Interviewer: How does a small protein grip a surface that mixes greasy side chains, a row of lysines and the exposed edge of a strand? That is the problem posed by this site on a bacterial Pleckstrin homology domain-containing protein from Bacteroidota.

The target sequence is: MPIDLLTEFSVTEKVINEDGKELFEMFLAKEEPIVLFYRHTRDKVIFTDRKIIAIDIQGLTGKKKEFRMFPYSKITSYSVETAGTFDWDSDLKIWVSGVGVFGVKLGKKIDIKEIGKFLSEKVK

The starting minibinder is: DALEVLFSRLRSFFVDPDRFYRWAKEAAKGEKRELKVLKREPNEVEVAMGNVRITFLPGLFTVTVYDN

Predicted structure:
């Protein structure tokens, strides 16, 4: 079976002041700093020292929240592409052992280089 | 609530579905909460407690919360 794309996220801005951390801080270990934090509308993608957290808030009133957490130790590879892809392709793709592909569309304001550099340090 | 029961003492990310399952059972038992087991397989565990559903794969830990 070919690798299935999980759920594709979109993020358009970087969060600098940890605004909104309270939503996911219970999933952080004792010494697990946030390194990169991006969002679009209610959705968030966070890169911590140990894992990626993708947050999907669904429903008209936001009554369903889904937190997907991907430890770097289970990421086998990643790709980072500049704009120009079709709507079904992601600008960032992360291959996860035994699971599939996690894709993130990145808005114009996102510094894709900082994501690539960070992942090159965490994914072995 | 169920998130607090399951995660207030989490110190590291589990990589083993069976260790997560045993942790969740002990947490639920200690708080006298019911843990519903929806799936238990060598590489996948799915459980629910109250308004929280959790699916554990070694590379993907998913927590879903249904608020009122």
């Amino acid at each position: 079976m070919p690798i299935d794309l999980l759920t594709e996220f979109s993020v358009t801005e970087k969060v600098i002041n940890e605004d909104g951390k309270e939503l996911f801080e219970m999933f952080l270990a004792k010494e697990e700093p946030i390194v990169l934090f991006y969002r679009h509308t209610r959705d968030k993608v966070i890169f911590t020292d140990r894992k990626i957290i993708a947050i999907d808030i669904q429903g008209l009133t936001g009554k369903k929240k889904e937190f997907r957490m991907f430890p770097y130790s289970k990421i086998t590879s990643y790709s980072v592409e500049t704009a120009g892809t079709f709507d079904w392709d992601s600008d960032l793709k992360i291959w996860v052992s035994g699971v599939g592909v996690f894709g993130v569309k990145l808005g114009k304001k996102i510094d894709i280089k900082e994501i690539g550099k960070f992942l090159s340090e965490k994914v072995k | 609530d169920a998130l607090e029961v399951l995660f207030s003492r989490l110190r590291s990310f589990f990589v083993d579905p069976d260790r997560f399952y045993r942790w969740a059972k002990e947490a639920a038992k200690g708080e006298k909460r019911e843990l519903k087991v929806l799936k238990r397989e060598p590489n996948e565990v799915e459980v629910a407690m109250g308004n929280v559903r959790i699916t554990f794969l070694p590379g993907l830990f998913t927590v879903t919360v249904y608020d009122n």

Designer: Every structure and binding outcome here is computed, with nothing measured at the bench. The binder's fourth strand pairs with the target's edge through backbone hydrogen bonds, while its first helix and the following loop lie over target Phe27 and Met69. Each variant is compared with the parent, the best design so far.

Interviewer: On that fourth strand, binder Val63 packs against target Phe27, Phe67 and Met69, and Tyr66 against target Lys64. Briefly: Val63Arg with Tyr66Arg, and binding?

Designer: They impair it severely in the prediction. No reliable pose emerges, so the new contacts are unknown. Burying charge at 63 and adding it beside a lysine at 66 could both be costly, but this variant cannot separate them.

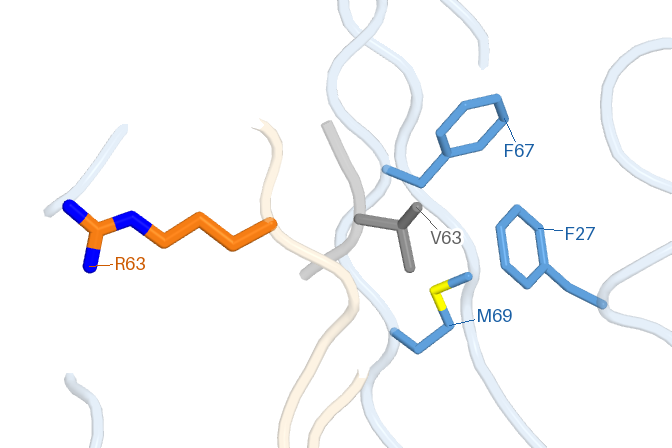
Val63Arg near target Phe27, Phe67 and Met69, with the old side chain gray, the new one orange and target residues blue. These views use one predicted model apiece and draw its polar contacts as dashes; only those that persist from model to model count as bonds in the text.

Interviewer: The binder's loop residue Phe13 touches target Lys51, Met69 and Pro71, and its strand residue Phe61 rests on Met69. Do Phe13Arg and Phe61Val render the binder less effective?

Designer: No, about equally effective by prediction, so the parent stays. Arg13 finds no lasting contact and binder Val63 loses Met69, but Val61 keeps its packing and backbone bond there. Neither ring seems essential.

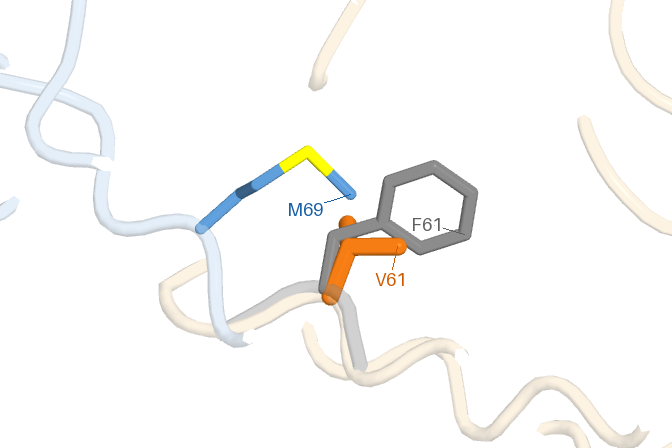
Phe61Val beside target Met69.

Interviewer: Binder Pro58, in the loop before the fourth strand, only grazes target Pro71 and Lys74. Tell me whether Pro58Glu affects binding.

Designer: It seems to: predicted binding weakens sharply. Glu58 makes a backbone hydrogen bond to target Lys74 and packs on Gly98 and Val99, while binder Leu60 loses target Arg68. Proline's rigidity may be what shapes this turn.

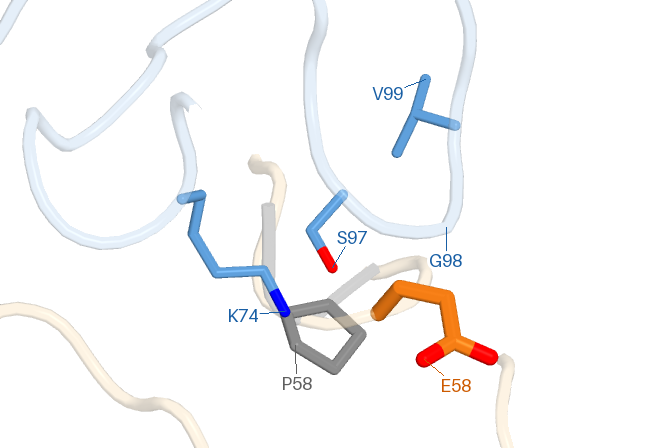
Pro58Glu with target Lys74, Ser97, Gly98 and Val99.

Interviewer: Binder Thr64, on the pairing strand, lies against target Lys64. What's the effect of Thr64Ser?

Designer: Neutral, as modelled, and it is not kept. Ser64 trades that packing for a hydrogen bond to target Glu66, which may offset the missing methyl group.

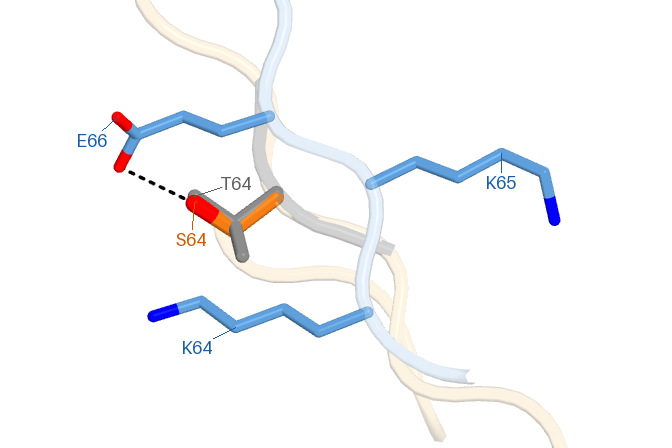
Thr64Ser with target Lys64, Lys65 and Glu66.

Interviewer: Back to binder Val63, among target Phe27, Phe67 and Met69. Is the Val63Phe variant going to bind worse?

Designer: Yes, far worse in the prediction. The ring touches the same residues and the backbone bond to Phe67 survives, so the contacts don't explain it. Perhaps the space suits only a compact side chain.

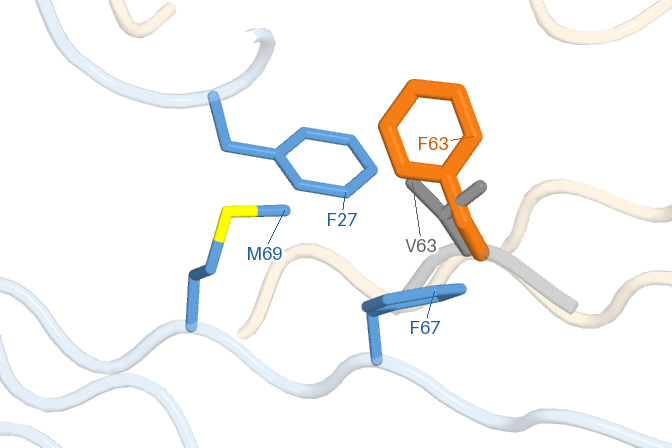
Val63Phe with target Phe27, Phe67 and Met69.

Interviewer: Binder Phe61 packs on target Met69 and shares a backbone bond with it. Briefly: Phe61Met and binding?

Designer: It improves predicted binding, and this variant becomes the parent. The contacts are unchanged, so I can only infer that a long, flexible side chain settles against Met69 better than a rigid ring.

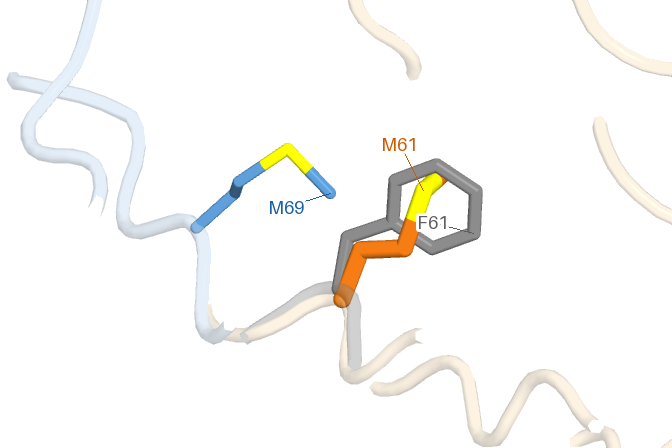
Phe61Met beside target Met69.

Interviewer: In the loop after the first helix, binder Leu10 touches target Phe27, and Phe13 touches Lys51, Met69 and Pro71. Do Leu10Arg and Phe13Leu render the binder less effective?

Designer: No, more effective by prediction, and both join the parent. Arg10 hydrogen-bonds to the backbone of target Glu25 and Leu28, packs along Met26, Leu28 and Ala29, and pairs its own backbone with Lys30. Leu13 covers target Phe27 and Met69, though binder Val63 loses Met69. Arginine suits exposed carbonyl oxygens, but the gain belongs to the pair.

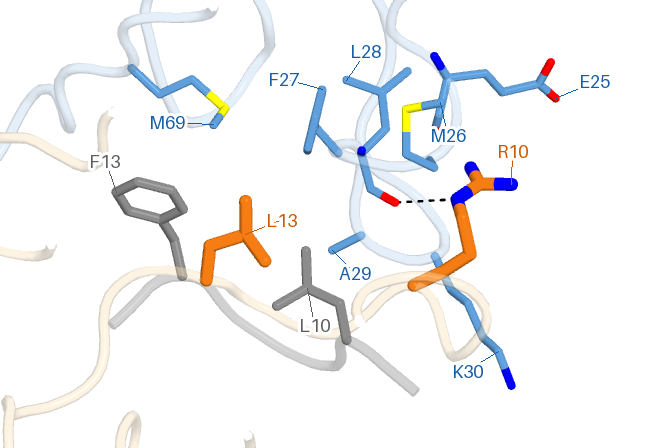
Leu10Arg and Phe13Leu with target Glu25 through Lys30 and Met69.

Interviewer: Binder Leu13 now sits on target Phe27 and Met69, and its neighbor Phe14 on Lys51, Met69 and Pro71. Tell me whether Leu13Ile with Phe14Asp affects binding.

Designer: It seems to: predicted binding improves, giving a new parent. Ile13 packs on target Lys51 and Met69, while Asp14 keeps Pro71 and hydrogen-bonds to Ser73. Binder Ser12 loses a hydrogen bond to target Arg50. Possibly the isoleucine takes over the ring's packing while aspartate suits the polar rim, though neither change is isolated.

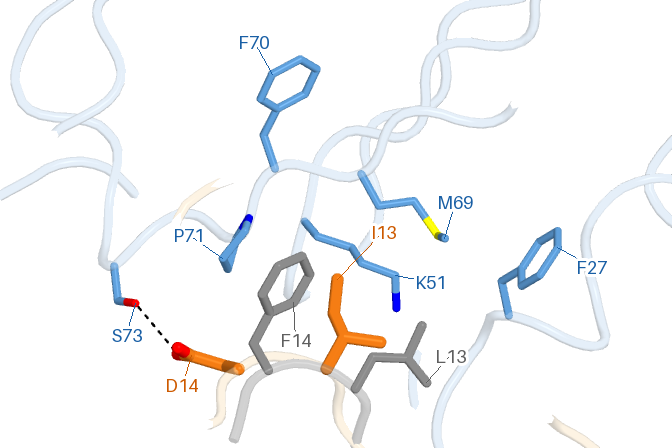
Leu13Ile and Phe14Asp with target residues including Lys51, Met69, Pro71 and Ser73.

Interviewer: At the strand's end, binder Val65 has a backbone bond to target Lys65. Just beyond, Asp67 has one to Lys63, plus a salt bridge to Lys65. What's the effect of Val65Ile with Asp67Glu?

Designer: Neutral in the prediction, so the parent stands. Those bonds persist, Ile65 adds packing on target Phe67, and Glu67 packs on Lys63. Both substitutions conserve the chemistry, which probably explains the tolerance.

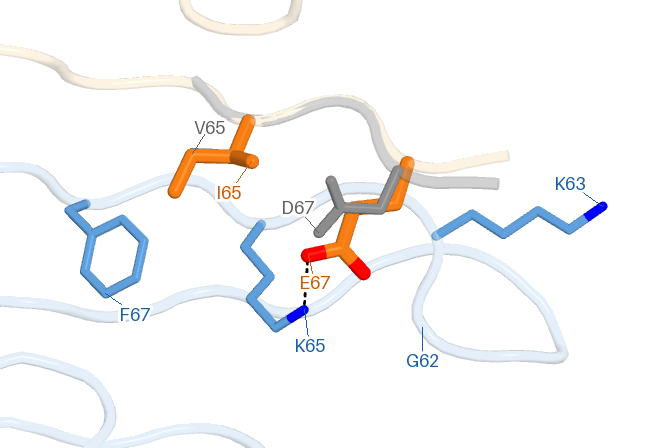
Val65Ile and Asp67Glu with target Gly62, Lys63, Lys65 and Phe67.

Interviewer: Binder Arg9, in the loop, just brushes target Lys30, and Tyr66 leans on target Lys64. Is the variant with Arg9Gln and Tyr66Glu going to bind worse?

Designer: No, it is expected to bind about equally, and neither is kept. Gln9 still brushes Lys30, and Glu66 only skims target Lys63 and Lys64. An acid placed near lysines need not form a salt bridge.

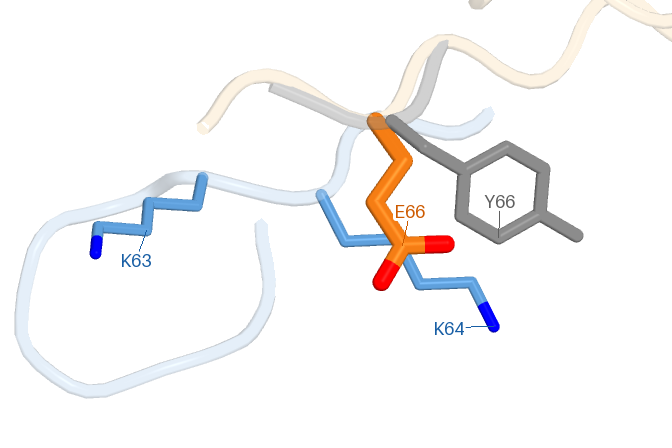
Tyr66Glu near target Lys63 and Lys64.

Interviewer: The binder's loop residue Arg11 hardly reaches target Ala29, while Leu60, on the pairing strand, packs against Arg68, Phe70 and Val99. Briefly: Arg11Leu with Leu60Glu, and binding?

Designer: They greatly impair predicted binding. Leu11 gains a backbone bond to target Met26 and packs on Phe27, but Glu60 hardly touches the leucine's former partners. Binder Arg10 gains a salt bridge to target Glu25 while losing Ala29 and Lys30. A charge in the greasy spot at 60 is a plausible cause, though position 11 may contribute.

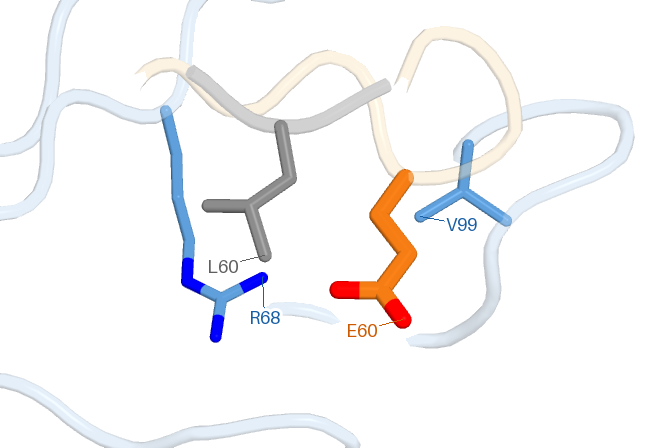
Leu60Glu near target Arg68 and Val99, with the old binder laid onto the new pose.

Interviewer: Take binder Leu60 in that same spot, and Val65 with its backbone bond to target Lys65. Do Leu60Trp and Val65Ala render the binder less effective?

Designer: Yes, much less effective by prediction, with no trustworthy pose. Tryptophan may be too large for the site, and alanine favors strands less than valine does. Either could matter.

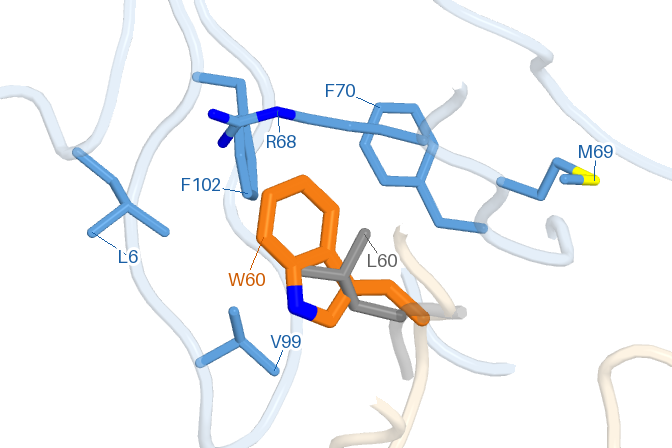
Leu60Trp with target residues including Arg68, Phe70 and Val99.

Interviewer: Binder Leu3, in the first helix, touches target Phe27, and Leu57, in the third strand, touches Val99. Tell me whether Leu3Met with Leu57Tyr affects binding.

Designer: It seems to: modelled binding weakens greatly, and the pose shifts. Met3 only grazes target Met26, and Tyr57 has no stable partner. Binder Met61 picks up target Lys74, Val96 and Val99, while Arg10 loses Met26, Ala29 and Lys30. One or both leucines may help hold the binder in position.

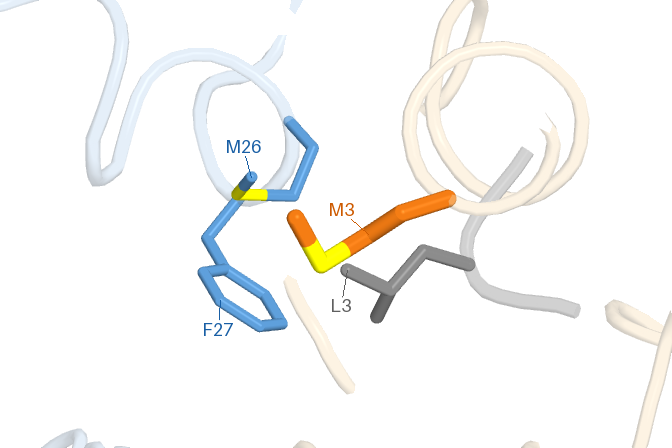
Leu3Met near target Met26 and Phe27.

Interviewer: Binder Arg11 is barely in contact with target Ala29, and Gly59, in the turn, skims several target residues, including Phe70, Pro71 and Val99. What's the effect of Arg11Val with Gly59Met?

Designer: Strongly negative, as computed. Val11 makes a backbone bond to target Met26, and Met59 only brushes Val99. Binder Leu3 loses target Phe27, and Arg10 trades packing on Met26 and Ala29 for a salt bridge to Glu25. The turn may need glycine, but both variants replacing Arg11 disturb these neighbors similarly, so that residue could matter too.

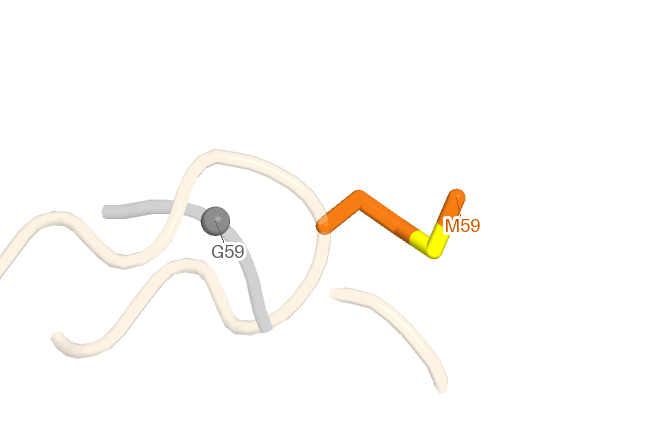
Gly59Met, with the old binder laid onto the new pose and no target residue close enough to draw.

Interviewer: Binder Met61 packs on and pairs with target Met69, and Val65 pairs with target Lys65. Is the variant with Met61Ser and Val65Thr going to bind worse?

Designer: Yes, worse in the prediction. Both backbone bonds remain and Ser61 still touches Met69, so the contacts give no explanation. The strand may prefer nonpolar side chains at one or both positions.

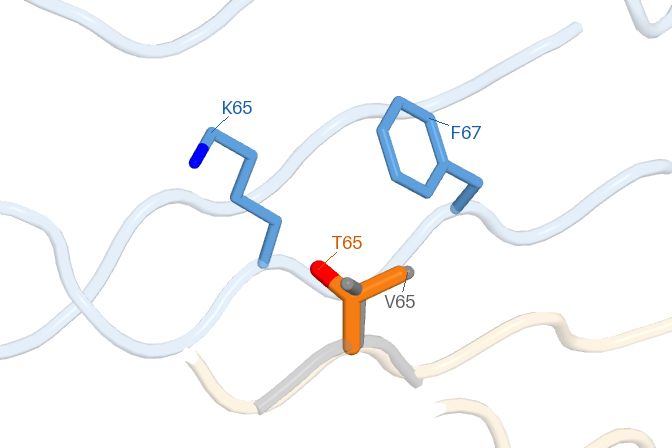
Val65Thr with target Lys65 and Phe67.

Interviewer: Binder Arg19, in the second helix, has no regular contact with the target. Briefly: Arg19Asp and binding?

Designer: No real effect is predicted, so the parent is retained. Asp19 makes no lasting contact either, and the charge reversal is probably too remote to matter.

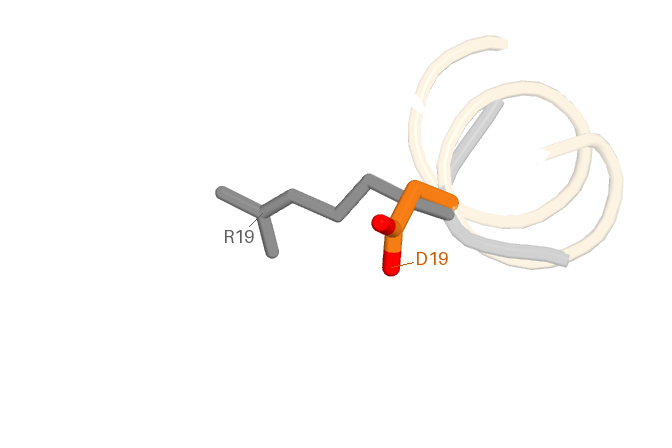
Arg19Asp, with no target residue close enough to draw.

Interviewer: Binder Thr64 still rests on target Lys64. Does Thr64Leu render the binder less effective?

Designer: Yes, far less effective by prediction, and no dependable pose is found. Since serine is tolerated, this position beside target Lys64 and Glu66 seems to need something small or polar.

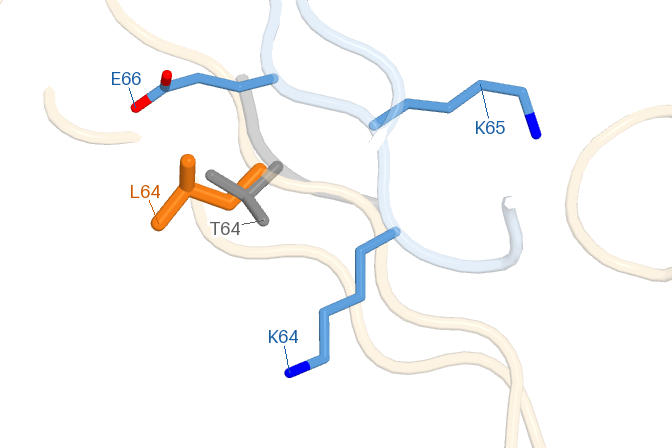
Thr64Leu with target Lys64, Lys65 and Glu66.

Interviewer: Which design comes out best overall?

Designer: The one carrying Leu10Arg, Phe13Ile, Phe14Asp and Phe61Met. It is predicted to bind far better than the start, with a confidently modelled interface.

Its sequence is: DALEVLFSRRRSIDVDPDRFYRWAKEAAKGEKRELKVLKREPNEVEVAMGNVRITFLPGLMTVTVYDN

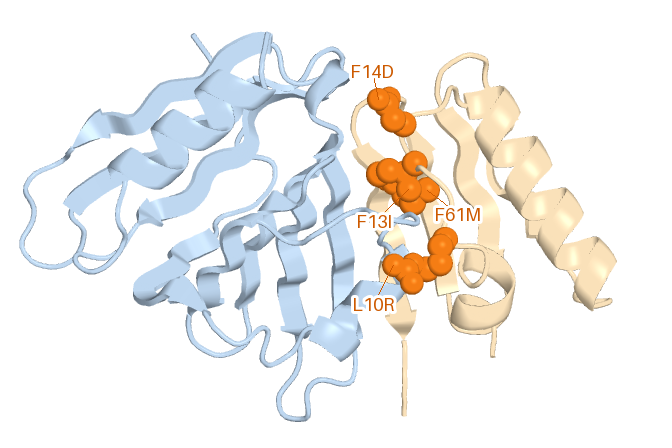
The final complex, with the target pale blue, the binder pale orange and the side chains that differ from the start as orange spheres.

Interviewer: So what does this target want from a binder?

Designer: The predictions favor a strand whose positions 61, 63 and 65, followed by 67, make backbone bonds to target Met69, Phe67, Lys65 and Lys63. Along it they favor leucine at 60, methionine at 61, compact valine at 63, threonine or serine at 64, valine or isoleucine at 65, and an acid at 67. Binder Leu3 and Phe7 cover target Phe27, and Leu57 meets Val99. In the loop, the favored combination is arginine at 10 against the target's backbone, isoleucine at 13 on Met69, and aspartate at 14 beside Ser73.

They disfavor extra bulk at 63 or 64 and the loss of Pro58. With less certainty, because those substitutions come in pairs, they also argue against charge at 60 or 63, tryptophan at 60, polar replacements at 61 and 65, and changes to Leu3, Arg11, Leu57 or Gly59.